Scientist: This 82-residue minibinder is designed against tetraacyldisaccharide 4'-kinase from Planctomycetota. How does it sit?

Target sequence: MFISLFREYYVKIVVEGNPDIHFRIIRNVLYLLSKIYGFVVKTRIFFYKEGIFKSIRLPIPVISVGNITTGGTGKTPIVEYISRYLQERNRRVVILSRGYAANLRQEHNFPANKACNDEYLLLKENIPDIPNLLSKDRVKSGLEAIRRFKAEYVVLDDGFQHLRLTRDLNIVIIDTLNPFGYEHMVPRGMLREPLKELRRADMIILTHADQCAPDKIGFIVDRLHEFAGYIPVIETIHKPTYLESVKDGKLLDINYLKGKRVFGFCAIGNPLSFRKSIEGLGAELLGLRIFPDHHHYTSSELIALNKEMGGIQPDAIIITQKDKVKIRDNSDIWDFPLWTLKMEICIVKDYEIFENKINAILN

Starting design: DELEEYLEEVDDEFDQAYEFIDKKLGKDDPLSPLLRPFLDFMKPVIKASYIIKYWYTKLGEYLLTDEGDEEFYEAYEKAYRR

Here is the predicted structure of the unmutated complex.
């Protein structure tokens, strides 16, 4: 009940901008609160600029990957792509992430209501040779990366708001499916910082460029340059590549999904993009069970989902890789094929801009 | 846990700000009586703002769950395309 009321108000107030007087009054209150929050953020940025809050420069290059909106955006694939790009060029790279190392030591003892660090697990599976240091103090973990791993570069995950470390390359991700957080700060919109702060970025990476109209991409770039001045922009997609069996790791061509009746479930920050990817492959999506981002799956939940599948009789169940890392201890309970939809980042426009920016810090 | 990390960062930031005042201005400097109360006021305001943002974000995580209805999903997608 309370969640349903919140959703109704969110859509009518924030998303639609409904003109009814009751929603207008609430919207004006949220707008005022967003201006107060904006003042807080501007004051913090000003204190860093004036040296009242200290920024620390590591003795190695720092690459920041971040975004300007709230929620779990698709930053992890970009962090992975950049880290792999550096490793393939024989650079020792370490990723610095937020979090508690103690939570990882207790990974086998998950409380039912505790969010799991699925993005850490995803990176560990995909790039196991690249250290990812979880710490509340990323200055300390940055120094540890140098001392323990002889890091030559650090990649700062979700680093745009982390002003405590000086960055040498500041990359901001904008999701074309919701590029500007409705152009308002929290709680009126989804922005964590004013849009003008995008001027701190050295490069913008647009994601899901294949899932919006080409003229909308042009509008996004034009609008971006209005707020922040010229910033180089590259376009990327999450390209479906293949299916991977959760049970045994066997691979299947993504064309298998064409004409198939599938059921999906996910706990990711952009479930709409996942739906579009499944349907774009020609599947009939019988249903999509959407959990909150970072949801911790219990064995009883997964067993209940499997029982529900008995009534639906899909040809297959489809999940994301982020979901796979959360359920792999329960990989053999399923009465139906369970496939991970594998995706990779592809730069589809202006790769030379990406290459030039990265290679400038390699030198 | 994430909220605690943000609040500890604020504590560290303000500890540095107070140290800056002490080193640059000294306790007897005429500006110290003005800047310290401002910082004392801003610290809890910034912390409260992060607490509110954290809970707002957590409530937002349920916007696209399947506990909603198709009308919400369609309205969200329609507005999103703008």
């Amino acid at each position: 009940m309370f969640i349903s009321l919140f959703r109704e108000y969110y859509v009518k107030i924030v998303v639609e901008g409904n003109p009814d007087i009751h929603f207008r009054i609430i919207r004006n209150v949220l707008y005022l609160l967003s201006k107060i929050y904006g003042f807080v953020v501007k004051t913090r940025i000003f204190f860093y600029k004036e040296g009242i809050f200290k920024s620390i420069r590591l003795p190695i290059p720092v690459i920041s990957v971040g975004n300007i909106t709230t929620g779990g955006t698709g930053k992890t694939p970009i962090v992975e792509y950049i880290s792999r790009y550096l490793q393939e060029r024989n650079r020792r790279v370490v990723i610095l992430s937020r979090g508690y190392a103690a939570n990882l030591r207790q990974e086998h003892n998950f409380p039912a209501n505790k969010a799991c660090n699925d993005e850490y697990l995803l990176l560990k599976e995909n790039i196991p040779d690249i250290p990812n240091l979880l710490s509340k103090d990323r200055v300390k973990s940055g120094l540890e990366a140098i001392r323990r791993f002889k890091a030559e570069y650090v990649v700062l995950d979700d680093g745009f708001q982390h002003l405590r470390l000086t960055r040498d390359l500041n990359i901001v991700i904008i999701d074309t499916l919701n590029p500007f957080g409705y152009e308002h700060m929290v709680p009126r919109g989804m922005l964590r910082e004013p849009l003008k702060e995008l001027r701190r970025a050295d490069m913008i990476i647009l994601t899901h460029a294949d899932q919006c109209a080409p003229d909308k991409i042009g509008f996004i770039v034009d609008r971006l340059h209005e707020f922040a001045g010229y910033i180089p922009v590259i376009e990327t997609i999450h390209k479906p590549t293949y299916l991977e069996s959760v049970k045994d790791g066997k691979l299947l061509d993504i064309n298998y999904l064409k004409g198939k009746r599938v059921f999906g479930f996910c706990a990711i920050g952009n479930p709409l993009s996942f739906r579009k990817s499944i349907e774009g492959l020609g599947a009939e999506l019988l249903g999509l069970r959407i959990f909150p981002d970072h949801h911790h799956y219990t064995s009883s939940e997964l067993i209940a989902l499997n029982k529900e599948m008995g009534g639906i009789q899909p040809d297959a169940i489809i999940i994301t890789q982020k979901d796979k890392v959360k359920i792999r201890d329960n990989s053999d309970i399923w009465d139906f094929p369970l496939w991970t939809l594998k995706m990779e980042i592809c730069i589809v426009k202006d790769y030379e801009i990406f290459e030039n920016k990265i290679n400038a810090i390699l030198n | 846990d994430e909220l605690e990390e943000y609040l500890e960062e604020v504590d560290d930031e303000f500890d540095q700000a107070y140290e800056f005042i002490d080193k640059k201005l000294g306790k007897d400097d005429p500006l110290s009586p003005l800047l310290r109360p401002f910082l004392d006021f801003m610290k809890p305001v910034i912390k409260a703002s992060y607490i509110i943002k954290y809970w707002y974000t957590k409530l937002g995580e349920y916007l696209l769950t399947d506990e909603g209805d198709e009308e919400f999903y369609e309205a969200y997608e329609k507005a999103y395309r703008r």

Colleague: All structures and binding outcomes here are computed rather than measured. The binder uses three helices. Helix 1 pairs acidic side chains with target R44 and R98. Helix 2 runs along target F47, V40 and Y37, then places L63 against target F6, R7 and Y10. Helix 3 reaches target V11, V15 and L272.

Scientist: Is binding better after Y73→W in helix 3, or not?

Colleague: Not. It's predicted to be far worse. Binder Y73 lies against target L272 and R275, but with tryptophan there is no reliable pose. The larger ring may fit poorly in this arrangement, though no new contacts are available to confirm that. The starting design stays.

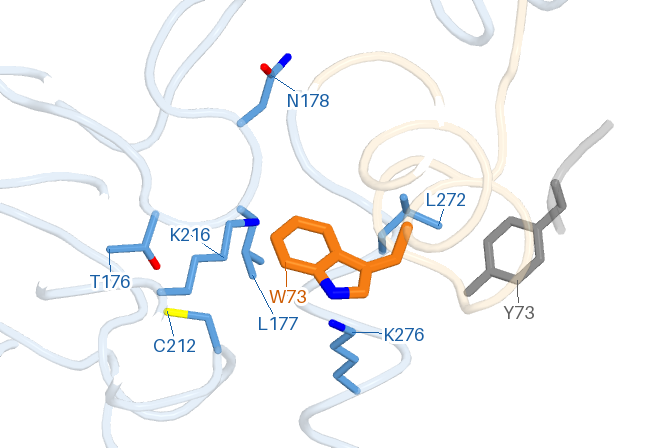
Y73→W near target L177, L272 and K276, with the old side chain gray, the new one orange and target residues blue. Dashes in these pictures mark polar contacts in a single prediction; only those that persist from model to model count as bonds in the text.

Scientist: Say we engineer Y76→T into the same helix. Gain, loss, or no real change?

Colleague: A predicted gain. The tyrosine rests on target L272, whereas threonine touches target Y182 and hydrogen-bonds to it. A small side chain with a hydroxyl seems to suit that neighbor. Binder Y56 also gains a hydrogen bond to target Y10, so the benefit may extend beyond this position. This becomes the running best.

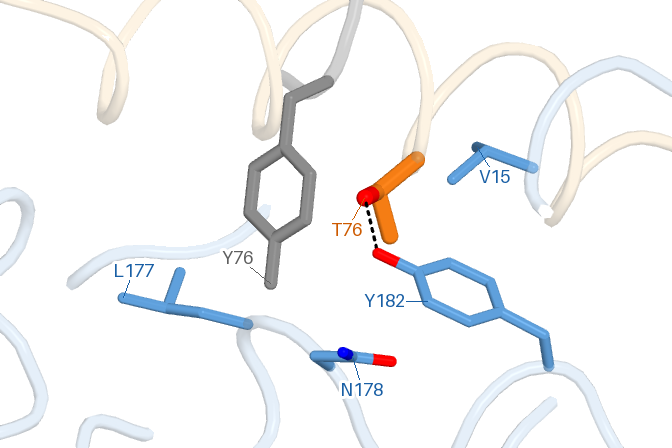
Y76→T with target V15, L177, N178 and Y182.

Scientist: Any binding benefit from E5→D, Y62→E and D69→S together?

Colleague: None. The set is a predicted liability. In helix 1, the shorter D5 keeps target K136 but loses target R98 and the hydrogen bond to the target's G99 backbone. In helix 2, Y62 leans on target P292, which E62 only grazes. In helix 3, S69 lacks the charge for D69's salt bridge to target R275. Any of these could hurt, and none is isolated. The mutant is dropped.

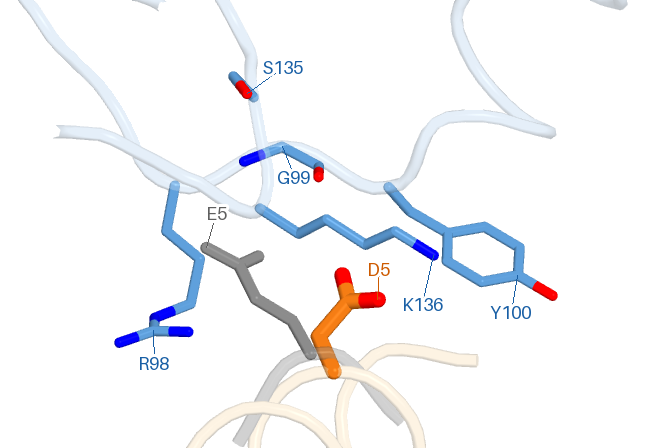
E5→D with target R98, G99 and K136.

Scientist: Where does L63→D, late in helix 2, land relative to the running best?

Colleague: Far below it, by prediction. The leucine nestles among target F6, R7 and Y10, and the aspartate mutant finds no dependable placement. Even with an arginine nearby, this site probably needs a nonpolar side chain, since burying a carboxylate costs it its surrounding water. Leucine stays.

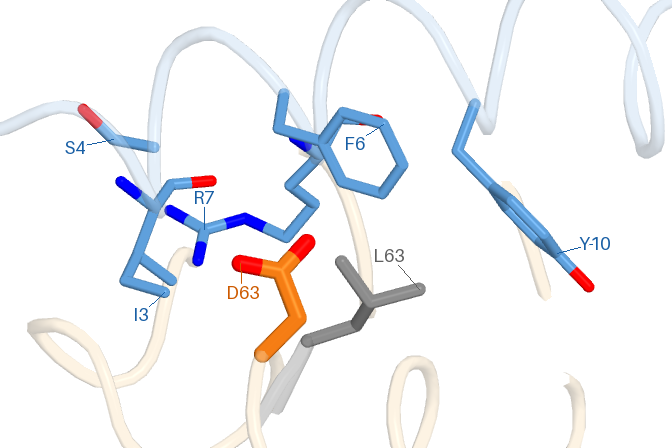
L63→D with target F6, R7 and Y10.

Scientist: Is F72→D, in helix 3, better, worse, or the same?

Colleague: Much worse in the prediction. The phenyl ring covers target R7, Y10, V11 and V15, a largely nonpolar patch. With aspartate, how the binder docks becomes uncertain. A short, charged group presumably cannot replace that broad hydrophobic contact, so F72 is kept.

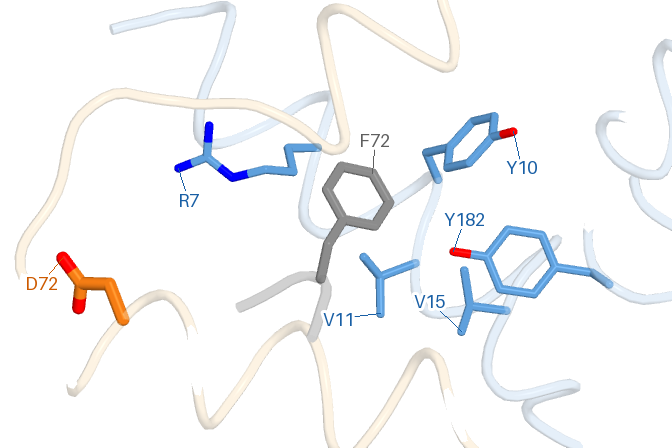
F72→D with target R7, Y10, V11 and V15.

Scientist: Claim: the T76→I mutant and the running best bind about equally. True or false?

Colleague: False; the mutant is expected to bind far worse, and has no convincing pose. Isoleucine is branched like threonine but cannot make its hydrogen bond to target Y182. Size alone is an unlikely explanation, because the larger tyrosine does dock. Both tyrosine and threonine carry a hydroxyl, so polarity may matter here. Threonine remains.

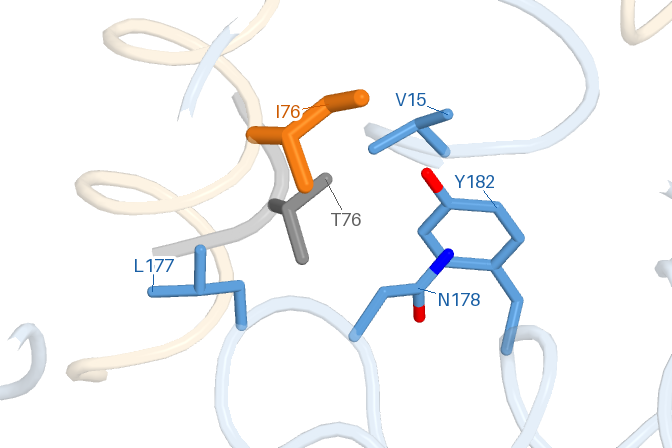
T76→I with target N178 and Y182.

Scientist: Does E70→D, also in helix 3, improve binding or not?

Colleague: It doesn't; the prediction is worse. The glutamate lies against target R275 and forms a salt bridge with it, while aspartate hardly reaches it. The charge is the same, so the missing methylene group is the likely problem. We keep E70.

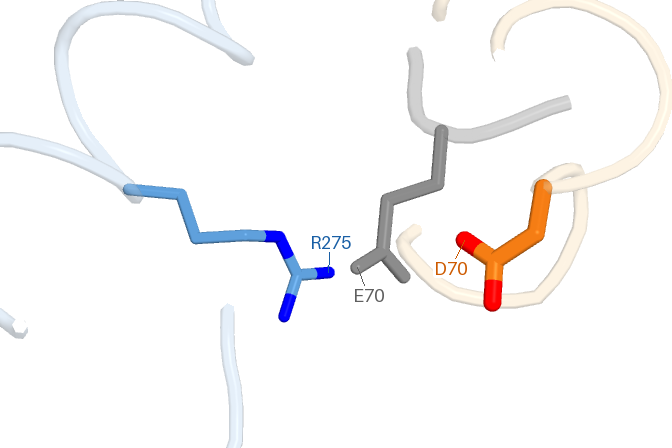
E70→D with target R275.

Scientist: Suppose we put S49→P into helix 2. Gain, loss, or no real change?

Colleague: A large predicted loss. The serine sits against target Y37 and V40, and the proline mutant cannot be placed with confidence. Proline lacks the backbone amide hydrogen that a helix needs, so it may distort this stretch of the binding surface. It is not carried forward.

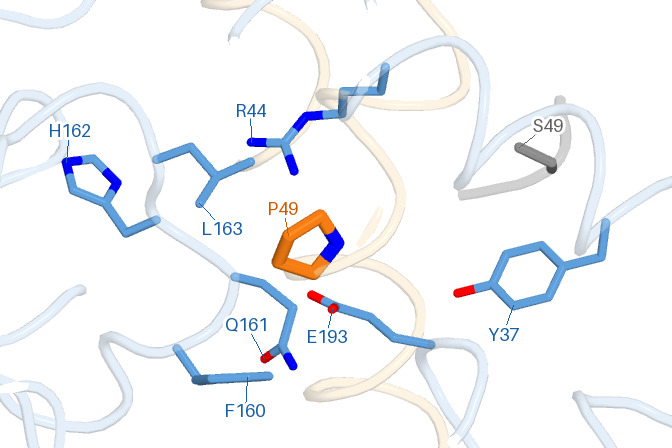
S49→P with target Y37, R44 and H162.

Scientist: Any benefit from K53→E, a turn further along?

Colleague: Yes, a predicted benefit. The lysine touches target Y37 but also brings its positive charge up to target R192. Glutamate keeps the Y37 contact, adds a hydrogen bond to it and forms a salt bridge with R192. Replacing repulsion with attraction plausibly explains the gain. This is the new running best.

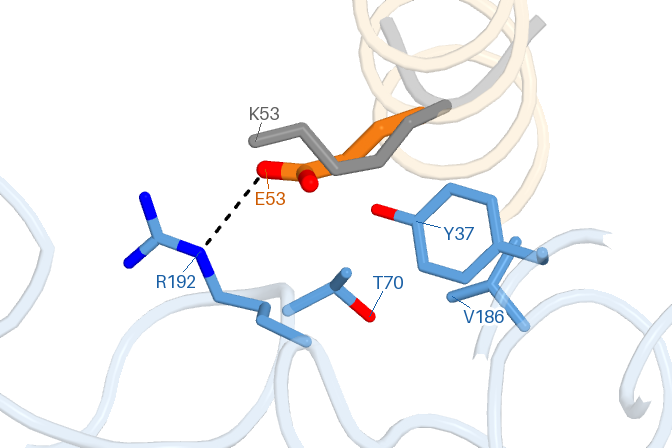
K53→E with target Y37, T70 and R192.

Scientist: Where does Y6→R, in helix 1, land against that?

Colleague: On par, as computed. Binder Y6 rests on target R98, and arginine makes only a glancing contact. That suggests the ring contributes little, and the flexible arginine may keep clear of the like charge. The running best is unchanged.

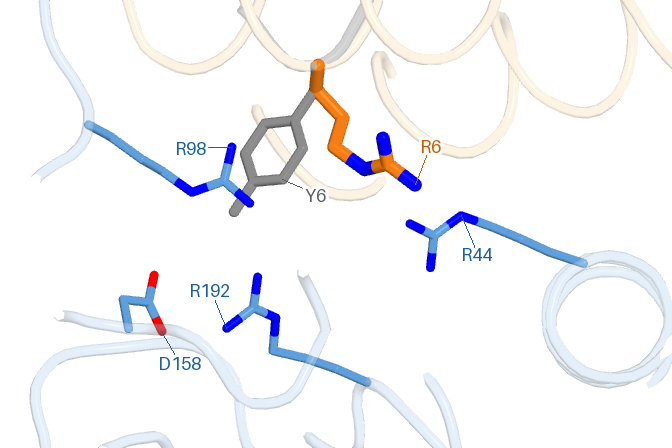
Y6→R with target R44, R98 and R192.

Scientist: Is the mutant combining Q16→D, I46→T and S49→T better, worse, or the same?

Colleague: Predicted to be better. In helix 1, D16 keeps glutamine's contact with target K54, hydrogen-bonds to that residue's backbone and adds a salt bridge to target R164. In helix 2, T46 still touches target V40, and T49 still touches target Y37 and V40. The new charge pair is an appealing explanation, but no mutant separates the three. All are carried forward.

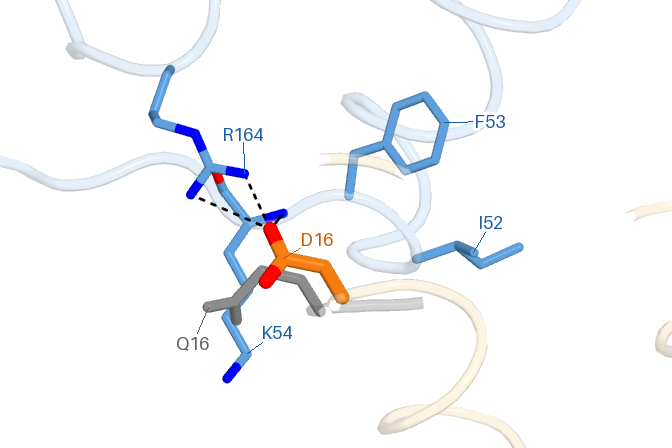
Q16→D with target F53, K54 and R164.

Scientist: Claim: adding D66→G, Y73→W and A79→R leaves binding about equal. True or false?

Colleague: False; predicted binding is worse. Loop residue 66 only brushes the target either way. In helix 3, W73 keeps target L272 but trades target L177 for N270, so tryptophan can dock in this setting. Where A79 touches target V15, arginine hydrogen-bonds to the backbone of target V15 and Y182. Glycine may loosen the loop, but the contacts don't identify a culprit, and the extra hydrogen bonds bring no net gain. None of these is kept.

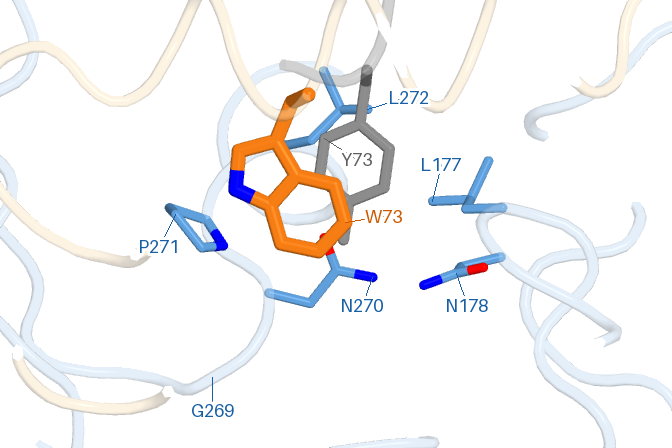
Y73→W with target L177, N270 and L272.

Scientist: Is binding better after I52→L, G60→I and T65→S, or not?

Colleague: Not better; about unchanged in the prediction. In helix 2, I52 and G60 have no consistent target partner, whereas L52 reaches target P187 and I60 reaches target Y10. In the loop, S65 keeps its backbone hydrogen bond to target R7 but loses target I290. Binder F72 and A79 also lose target V15, so gains and losses may cancel. The running best stands.

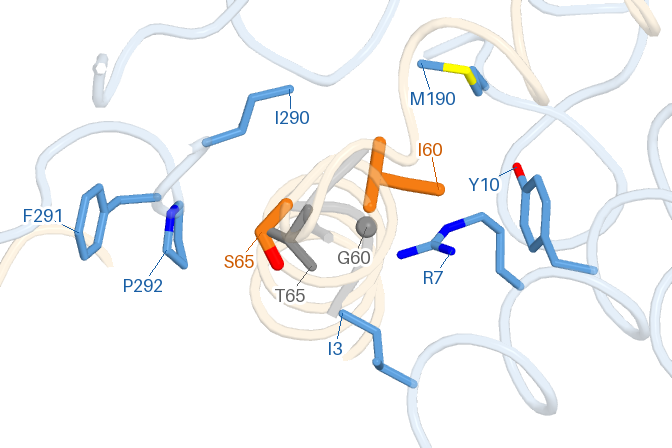
T65→S and G60→I with target R7, Y10, I290 and P292.

Scientist: Which design is best overall?

Colleague: The one carrying Q16→D, I46→T, S49→T, K53→E and Y76→T. It is predicted to bind far better than the start, with a confidently modelled interface.

Final design: DELEEYLEEVDDEFDDAYEFIDKKLGKDDPLSPLLRPFLDFMKPVTKATYIIEYWYTKLGEYLLTDEGDEEFYEATEKAYRR

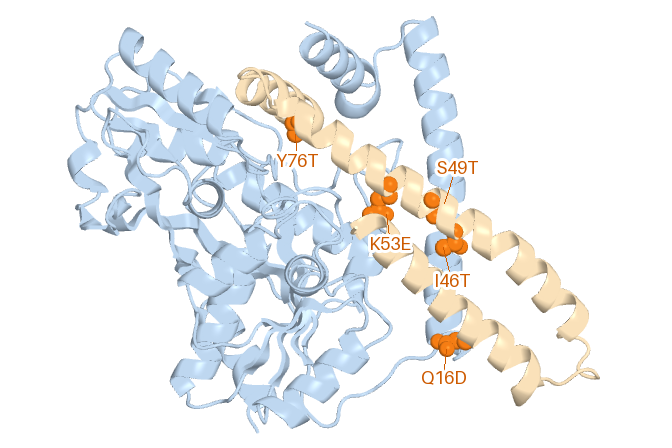
The whole final complex, with the target pale blue, the binder pale orange and the side chains that differ from the start as orange spheres.

Scientist: So what does this target want from a binder?

Colleague: The predictions favor hydrophobic anchors, L63 and F72, on the target patch around F6, Y10, V11 and V15. They favor a small hydroxyl side chain at binder position 76, facing target Y182. They also favor acids that reach the target's arginines: E53 for R192, E70 for R275 and, less certainly, D16 for R164.

They argue against aspartate at either anchor, isoleucine at binder position 76, lysine at 53, a shorter acid at 70 and proline at 49, where serine or threonine fits. Tyrosine looks safer than tryptophan at 73. Extra contacts alone don't ensure better predicted binding; the clearest gains come from matching charge and hydrogen bonding to the target residue opposite.